# Fitting a minibinder to a pyridoxamine 5'-phosphate oxidase domain

The surface this binder covers combines leucine-rich helix and loop segments, aromatic side chains on strands, and several polar groups. It belongs to a bacterial pyridoxamine 5'-phosphate oxidase N-terminal domain-containing protein. All structures and binding outcomes here are computed predictions, not laboratory measurements.

Target sequence: MEDSEVKNRYEDFLNGFDSLCMSTVDSEGWPLISYAPFVVDDNRSFYVFLSDLAKHTSYLRESGKASIMFIEDEDATAQIFARTRVIFQCEVIEMTRSSKSAERMLSKMEDRFGELLITLRSLSDFHLFRLSPKNGTFVMGFGQAYSISGKRMEILNHVKIEKK

Starting binder, 70 residues: GKEEEEKVEKMALKLLKIFMERAKRDGEEVDEENLEKFMKEASEDIKENGVDYDKVYKRLKELVDYIIYQ

The two are predicted to dock like this:
């Protein structure tokens, strides 16, 4: 498969999601799985707007780390053992809500999610987090696994198992 | 209908803001017991606006659950 075709499939796949799955850890090392609606910037950083009442908020704040996943629906999957997915390892920063960049991203979230987001933004216990990928993996079939790297998560390299 | 669903959604979002802000101000738990008490206090306002109380309560509970149990 041509490298440009792989890149197009990766981008089209990610563009199909309104929410992401997220893995965080508590101070004792127990993992938590959760999800959040998001928006993305030009550097492929993901932004989520979360309540202090949700456990993942304190875990993000305390650890500064998350893993996130985008995965196709099971009923759309031809081969369940090769289910199409993207996974990123992310560094996390809580943004100051009044900053220019936070205001811009919250406006994008309002445009995307409508009146509910506007209401949540009016609450003082909601916080904006930037999840910045350090690396990732894209799988689109058997033998079709790619490492993801680069400043904008734009470089895809085929992962091969070397045998001697 | 569609107009009723829009009225229910708008009322639920308005009440969500009030409920969440009051709970934070007063140091109260965001739980089902306190939501029930809040909805009883809001019942006359909901009825005066011509909106179905049970539908607003159901929708507000869904929104609060989303905030807590993501």
């Amino acid at each position: 498969m041509e490298d440009s075709e792989v890149k197009n499939r990766y981008e089209d796949f990610l563009n199909g999601f309104d929410s992401l799955c997220m893995s965080t850890v508590d101070s004792e090392g127990w993992p938590l799985i959760s999800y959040a609606p998001f928006v993305v910037d030009d550097n492929r950083s993901f932004y989520v707007f979360l309540s202090d009442l949700a456990k993942h908020t304190s875990y993000l704040r305390e650890s500064g780390k998350a893993s996130i996943m985008f995965i196709e629906d099971e009923d759309a999957t031809a081969q369940i053992f090769a289910r199409t997915r993207v996974i990123f390892q992310c560094e996390v920063i809580e943004m100051t809500r009044s900053s220019k960049s936070a205001e811009r991203m919250l406006s994008k979230m309002e445009d995307r999610f409508g009146e509910l987001l506007i209401t949540l933004r009016s609450l003082s216990d909601f916080h904006l987090f930037r999840l910045s990928p350090k690396n990732g993996t894209f799988v689109m079939g058997f033998g079709q696994a790619y490492s993801i790297s680069g400043k904008r998560m734009e470089i895809l390299n085929h992962v091969k198992i070397e045998k001697k | 209908g569609k107009e009723e669903e829009e009225k229910v959604e708008k009322m639920a979002l308005k009440l969500l803001k009030i409920f969440m802000e009051r709970a934070k101000r007063d140091g109260e738990e965001v739980d089902e017991e306190n939501l029930e008490k809040f909805m009883k206090e809001a019942s006359e306002d909901i009825k005066e606006n011509g909106v179905d109380y049970d539908k607003v309560y159901k929708r507000l509970k869904e929104l609060v659950d989303y905030i807590i149990y993501q």

Initially, binder helix 1 lies along the target from Glu115 to Ser124, and a binder loop meets target Leu53. Helix 3 and the binder's tail reach target Pro37, His56, Leu116, Leu120 and Phe126.

## 1. Leu13→Tyr/Leu16→Thr

What happens when two helix 1 leucines become more polar?

Prediction: Binding is predicted to weaken greatly. Binder Leu13 originally rests against target Glu115, Leu116 and Thr119, while binder Leu16 grazes target Thr119 and Leu120. The variant cannot be placed reliably, and neither substitution can be blamed alone.

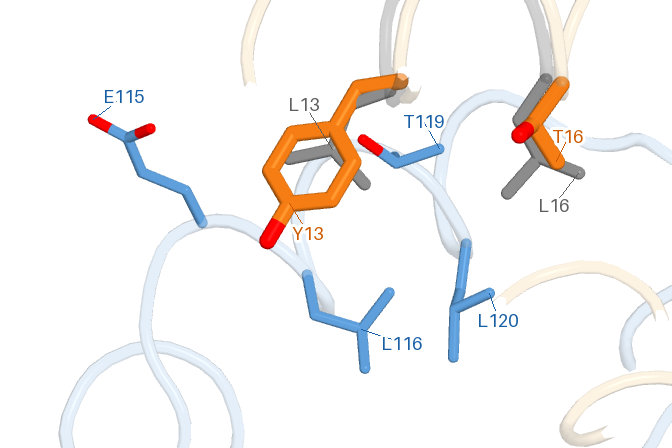
Leu13→Tyr/Leu16→Thr, with old side chains gray, new ones orange, and target Glu115, Leu116, Thr119 and Leu120 blue. Dashes in these pictures mark polar contacts in a single prediction; the text counts only contacts that most of the models share.

## 2. Ile67→His/Gln70→Tyr

Do rings suit helix 3 and the tail?

Prediction: The pair is expected to hurt badly. Binder Ile67 starts against target Leu120 and Phe126, and binder Gln70 hydrogen-bonds to target His56. The new contacts are uncertain, but polar histidine plausibly suits that greasy patch poorly.

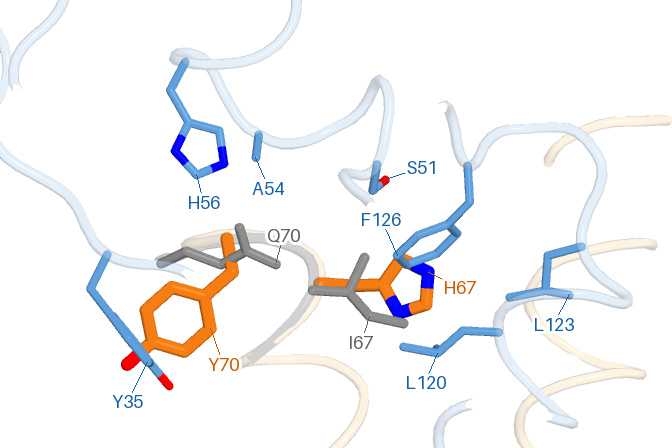
Ile67→His/Gln70→Tyr, overlaid on the earlier pose, with target His56, Leu120 and Phe126.

## 3. Glu41→Met/Tyr66→Trp

How does methionine in helix 2 fare alongside a larger ring in helix 3?

Prediction: This variant is inferior by the score. Binder position 41 makes no lasting target contact either way. Tryptophan keeps tyrosine's contact with target Pro37, hydrogen-bonds to target Tyr35 and reaches target Leu120. Binder Ile67 loses that leucine, so the larger ring may compete with its neighbour.

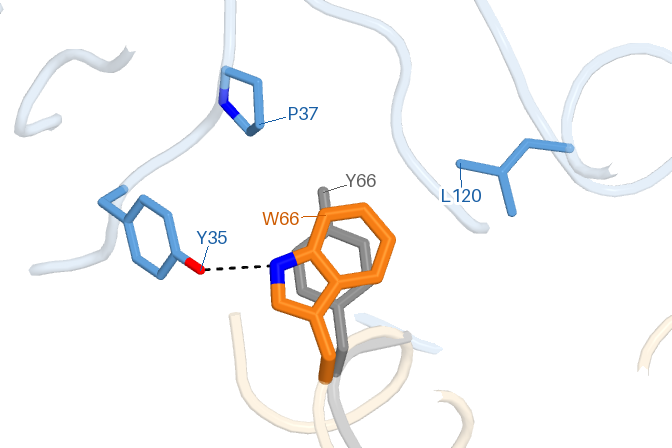
Tyr66→Trp with target Tyr35, Pro37 and Leu120.

## 4. Leu13→Ser

Can a small hydroxyl side chain replace this helix 1 leucine?

Prediction: The substitution is predicted to weaken binding. Serine hydrogen-bonds to target Thr119 but gives up target Glu115 and Leu116. Binder Lys17 loses its hydrogen bond to target Ser122, binder Leu63 leaves target Leu116, and the tail's contacts rearrange. The new polar bonds apparently cannot repay these losses.

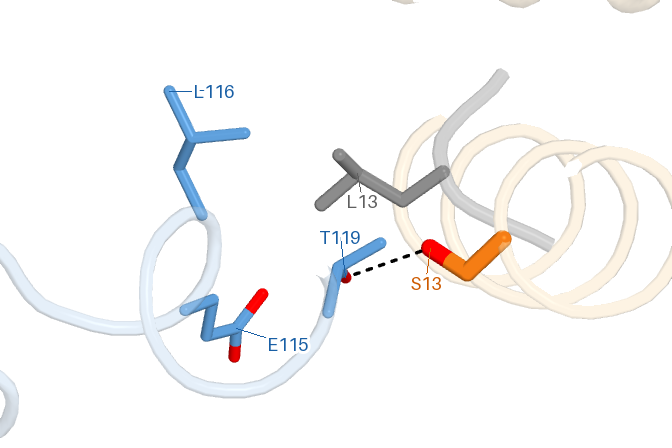
Leu13→Ser with target Glu115, Leu116 and Thr119.

## 5. Leu13→Val/Leu16→Phe

What if both helix 1 positions stay hydrophobic but change shape?

Prediction: The pair is predicted to be severely damaging. The leucines' contacts along target Glu115 to Leu120 give way to an uncertain binding arrangement. Valine is shorter and less suited to helices, while phenylalanine is bulkier, so hydrophobicity alone seems insufficient.

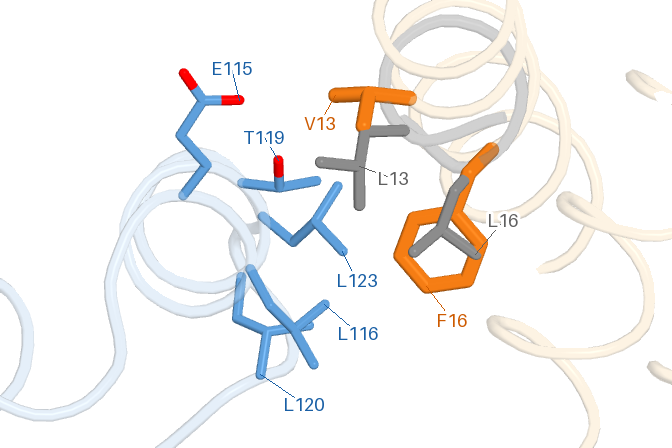
Leu13→Val/Leu16→Phe with target Leu116, Thr119, Leu120 and Leu123.

## 6. Ile68→Tyr

What does an aromatic ring do near the end of helix 3?

Prediction: It is expected to hurt. Both isoleucine and tyrosine only skim target Leu53 and Ala54, so the contacts do not explain the decline.

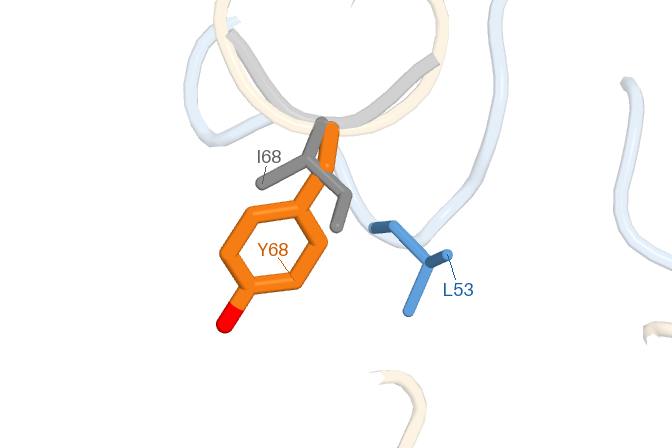
Ile68→Tyr beside target Leu53.

## 7. Met20→Val/Tyr66→Gln

How do smaller side chains in helices 1 and 3 fare?

Prediction: The variant is predicted to bind far more weakly. Binder Met20 originally covers target Leu123, and binder Tyr66 covers target Pro37. No dependable placement emerges afterward; reduced nonpolar surface is one possible cause.

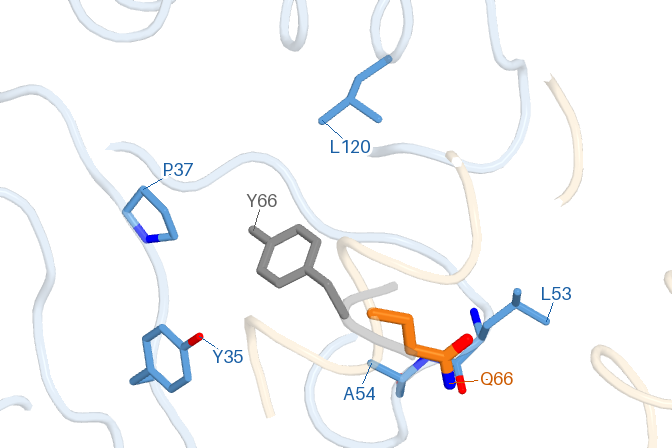
Tyr66→Gln with target Tyr35, Pro37 and Leu120.

## 8. Leu16→Glu

Does a negative charge suit this helix 1 position?

Prediction: It is far inferior by the score. Leucine only brushes target Thr119 and Leu120, yet glutamate leaves the binder without a reliable placement. A carboxylate may be costly to bury here, or may disturb the binder's own core.

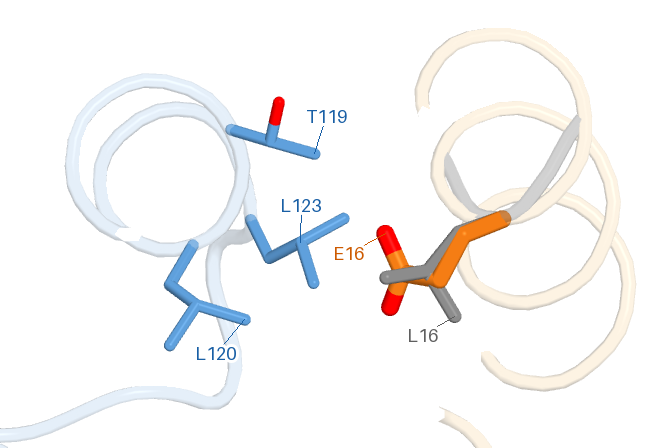
Leu16→Glu, overlaid on the earlier pose, with target Thr119, Leu120 and Leu123.

## 9. Glu5→Ala

What follows from removing a charge early in helix 1?

Prediction: The substitution is predicted to be advantageous. Neither residue contacts the target consistently, so the interface offers no explanation, although alanine may stabilize the helix. This becomes the best design so far, and Ala5 is carried forward.

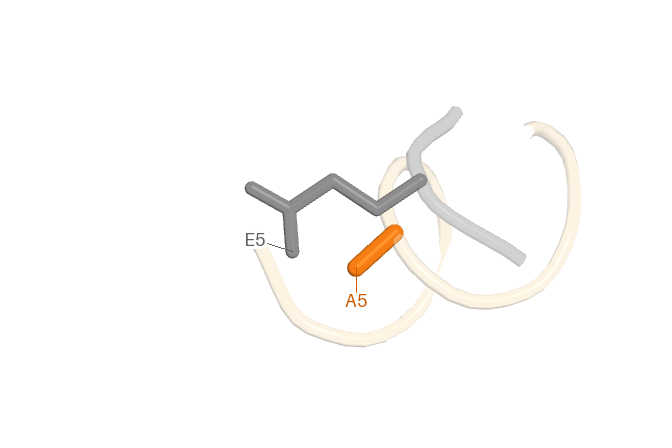
Glu5→Ala, with no target residue near enough to draw.

## 10. Gln70→Tyr

How does tyrosine fare as the only change at the binder's tail?

Prediction: It is predicted to weaken binding. In the best design so far, glutamine touches target Ser34 and His56. Tyrosine keeps both and adds target Leu32, Ala54 and Lys55. Wider contact need not mean better fit, and the ring may crowd this partly polar site.

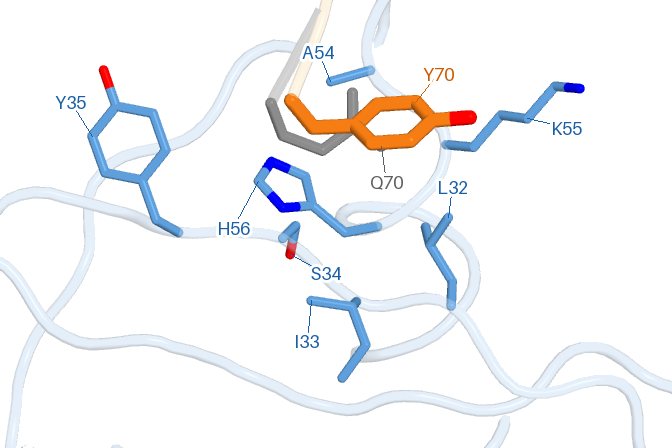
Gln70→Tyr with target Leu32, Ser34, Ala54, Lys55 and His56.

## 11. Lys17→Ala/Leu63→Ala

What happens when positions in helices 1 and 3 are trimmed to alanine?

Prediction: The pair is expected to hurt. Binder position 17 loses its hydrogen bond to target Ser122, and position 63 now scarcely reaches target Leu116. Binder Ile68 also loses its packing against target Leu53. Any of these losses could contribute.

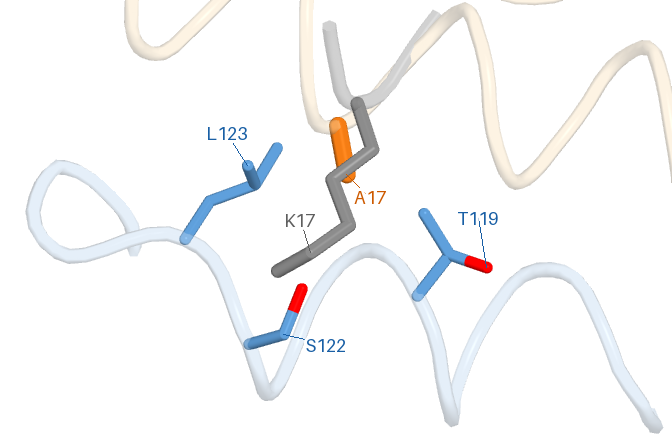
Lys17→Ala with target Thr119, Ser122 and Leu123.

## 12. Leu63→Val/Gln70→Gly

What about valine in helix 3 with glycine at the tail?

Prediction: The variant is predicted to bind more tightly. Valine preserves contact with target Leu116. Glycine gives up glutamine's packing and only grazes target Tyr35 and His56, while binder Ile68 loosens from target Leu53. A minimal tail may fit more easily, but neither substitution is isolated. Both join Ala5 in the best design so far.

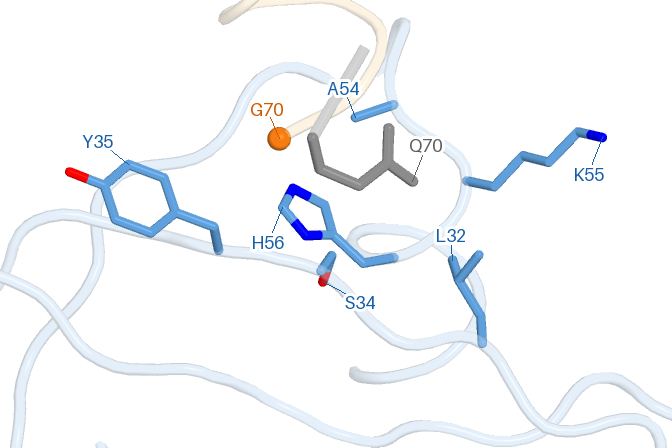
Gln70→Gly with target Ser34, Tyr35 and His56.

## 13. Glu44→Lys/Gly70→Gln

How does a charge reversal in helix 2 combine with glutamine at the tail?

Prediction: The combination is predicted to be very damaging. Binder position 44 has no stable target contact before or after, while glutamine regains target Ser34. The binder shifts: its Leu13 leaves target Glu115 and Leu116, and its Lys17 touches target Ser122 without the former side-chain hydrogen bond. Added helix 3 contacts apparently do not compensate.

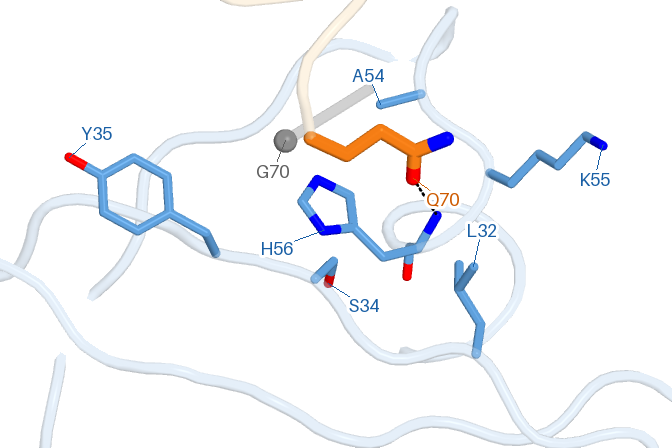
Gly70→Gln with target Ser34, Tyr35 and His56.

## 14. Lys61→Ser/Tyr66→His

Do serine and histidine suit helix 3?

Prediction: The variant is inferior by the score. Neither residue at binder position 61 steadily engages the target. At position 66, tyrosine lies against target Tyr35 and Pro37; histidine hydrogen-bonds to the former but loses the latter. The smaller ring may sacrifice useful packing against proline.

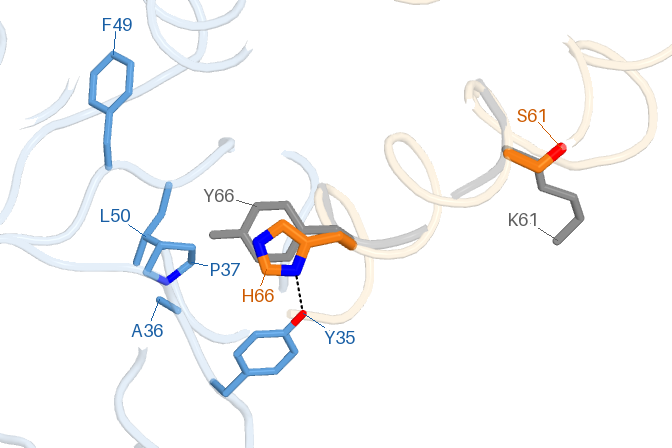
Lys61→Ser/Tyr66→His with target Tyr35, Pro37 and Phe49.

## 15. Leu16→Val/Gly70→Val

What does valine do in both helix 1 and the tail?

Prediction: Binding is predicted to weaken sharply. Binder position 16 loses its light touches on target Leu116 and Leu120, while binder Val70 settles against target Leu32, Ser34, Ala54 and His56. Poorer helix support, a crowded tail, or both could be responsible.

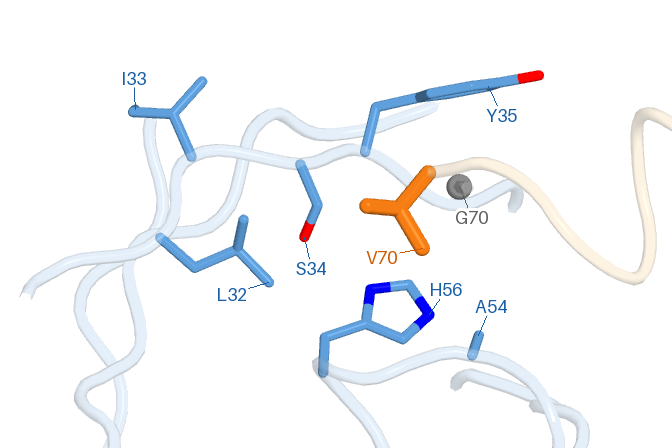
Gly70→Val with target Leu32, Ser34, Ala54 and His56.

## 16. Met20→Leu/Ile68→Lys

How does leucine in helix 1 combine with lysine in helix 3?

Prediction: The pair is predicted to strengthen binding. Leucine touches target Leu53 and Leu123 more lightly than methionine does. Lysine, like isoleucine, skims target Leu53, Ala54 and Lys55, and binder Val63 loses its packing against target Leu116. These contacts do not explain the gain, though both new residues suit helices. Both enter the best design so far.

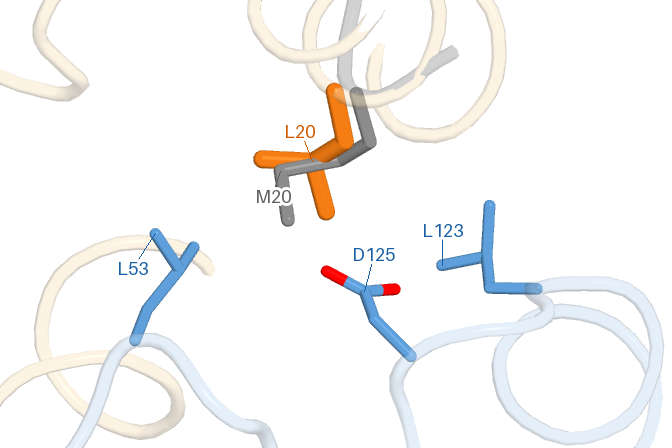
Met20→Leu with target Leu53, Leu123 and Asp125.

## 17. Lys17→Asn/Lys68→Thr

Can short, neutral side chains replace lysines in helices 1 and 3?

Prediction: They are expected to hurt greatly. Binder Lys17 hydrogen-bonds to the backbone and side chain of target Ser122, whereas asparagine only brushes target Leu123 and Ser124, perhaps lacking the reach. Binder position 68 loses its faint contacts. The binder also moves, taking its Leu13 off target Glu115 and Leu116.

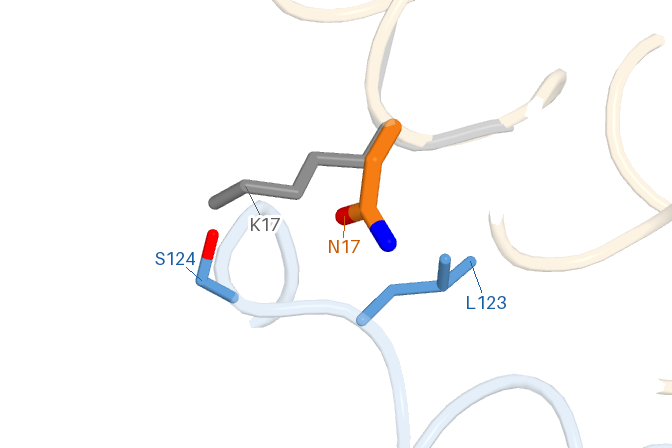
Lys17→Asn with target Leu123 and Ser124, the old binder overlaid on the new pose.

## 18. Leu13→Arg/Val30→Phe

What comes of arginine in helix 1 and phenylalanine in the following loop?

Prediction: The variant is far inferior by the score. Phenylalanine keeps valine's contact with target Leu53, but arginine trades target Glu115 and Leu116 for Thr119 and Ser122. The repositioned binder loses hydrogen bonds to target Ser122 and Ser124, and its Glu9 approaches target Glu115, where like charges probably repel.

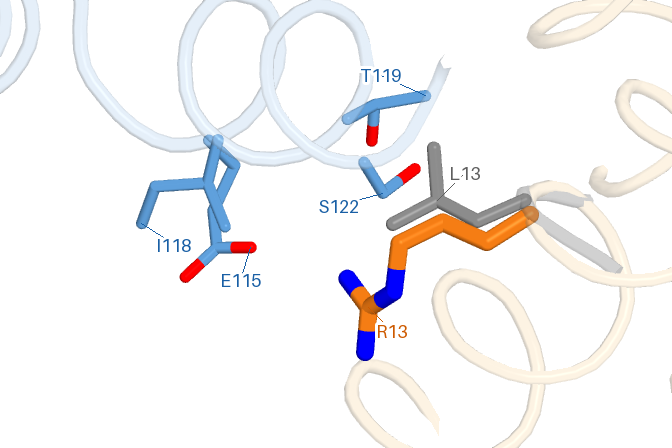
Leu13→Arg with target Glu115, Thr119 and Ser122, the old binder overlaid on the new pose.

## 19. Lys17→Trp/Ile67→Met

How do tryptophan in helix 1 and methionine in helix 3 fare?

Prediction: The variant is predicted to bind much more weakly. Beforehand, binder Lys17 bonds to target Ser122, and binder Ile67 nestles among target Leu53, Leu120 and Phe126. The new arrangement is uncertain; losing either lysine's amino group or isoleucine's branched shape could matter.

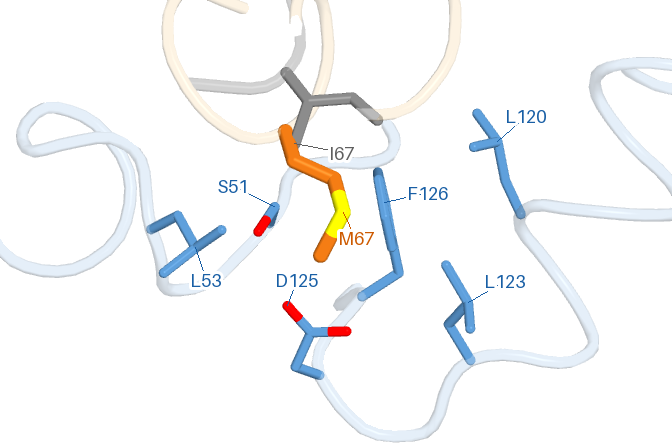
Ile67→Met with target Leu53, Leu120 and Phe126.

## What this target wants from a binder

Variant 16 is the overall best, far superior to the start by the score, and its interface is modelled with confidence. It carries Glu5→Ala/Met20→Leu/Leu63→Val/Ile68→Lys/Gln70→Gly.

Final sequence: GKEEAEKVEKMALKLLKIFLERAKRDGEEVDEENLEKFMKEASEDIKENGVDYDKVYKRLKEVVDYIKYG

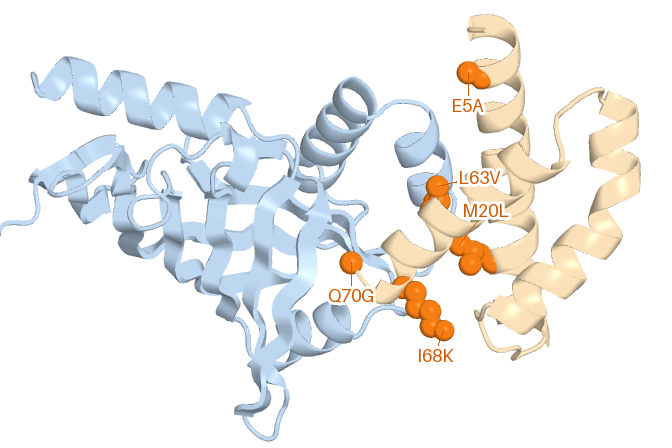
The final complex, with the target pale blue, the binder pale orange, and side chains that differ from the start as orange spheres.

On binder helix 1, the predictions favor leucine at 13 against target Glu115 and Leu116, and a long hydrogen-bond donor, lysine, at 17 for target Ser122. They also favor leucine at 16, despite its light contact. In the final model, binder Glu21, Lys24 and Val30 meet target Leu123, Ser124 and Leu53, respectively.

On helix 3, they favor tyrosine at 66 against target Tyr35 and Pro37, and hydrophobic isoleucine at 67 among target Leu53, Leu120 and Phe126. The preferences at binder positions 17, 66 and 67 rest on paired substitutions and are therefore less certain.

Elsewhere on the binder, the predictions favor alanine at 5 and, tentatively, glycine at 70. They disfavor serine at 13, a negative charge at 16, a bulky tail, and changes that slide helix 1 away from target Glu115 and Leu116.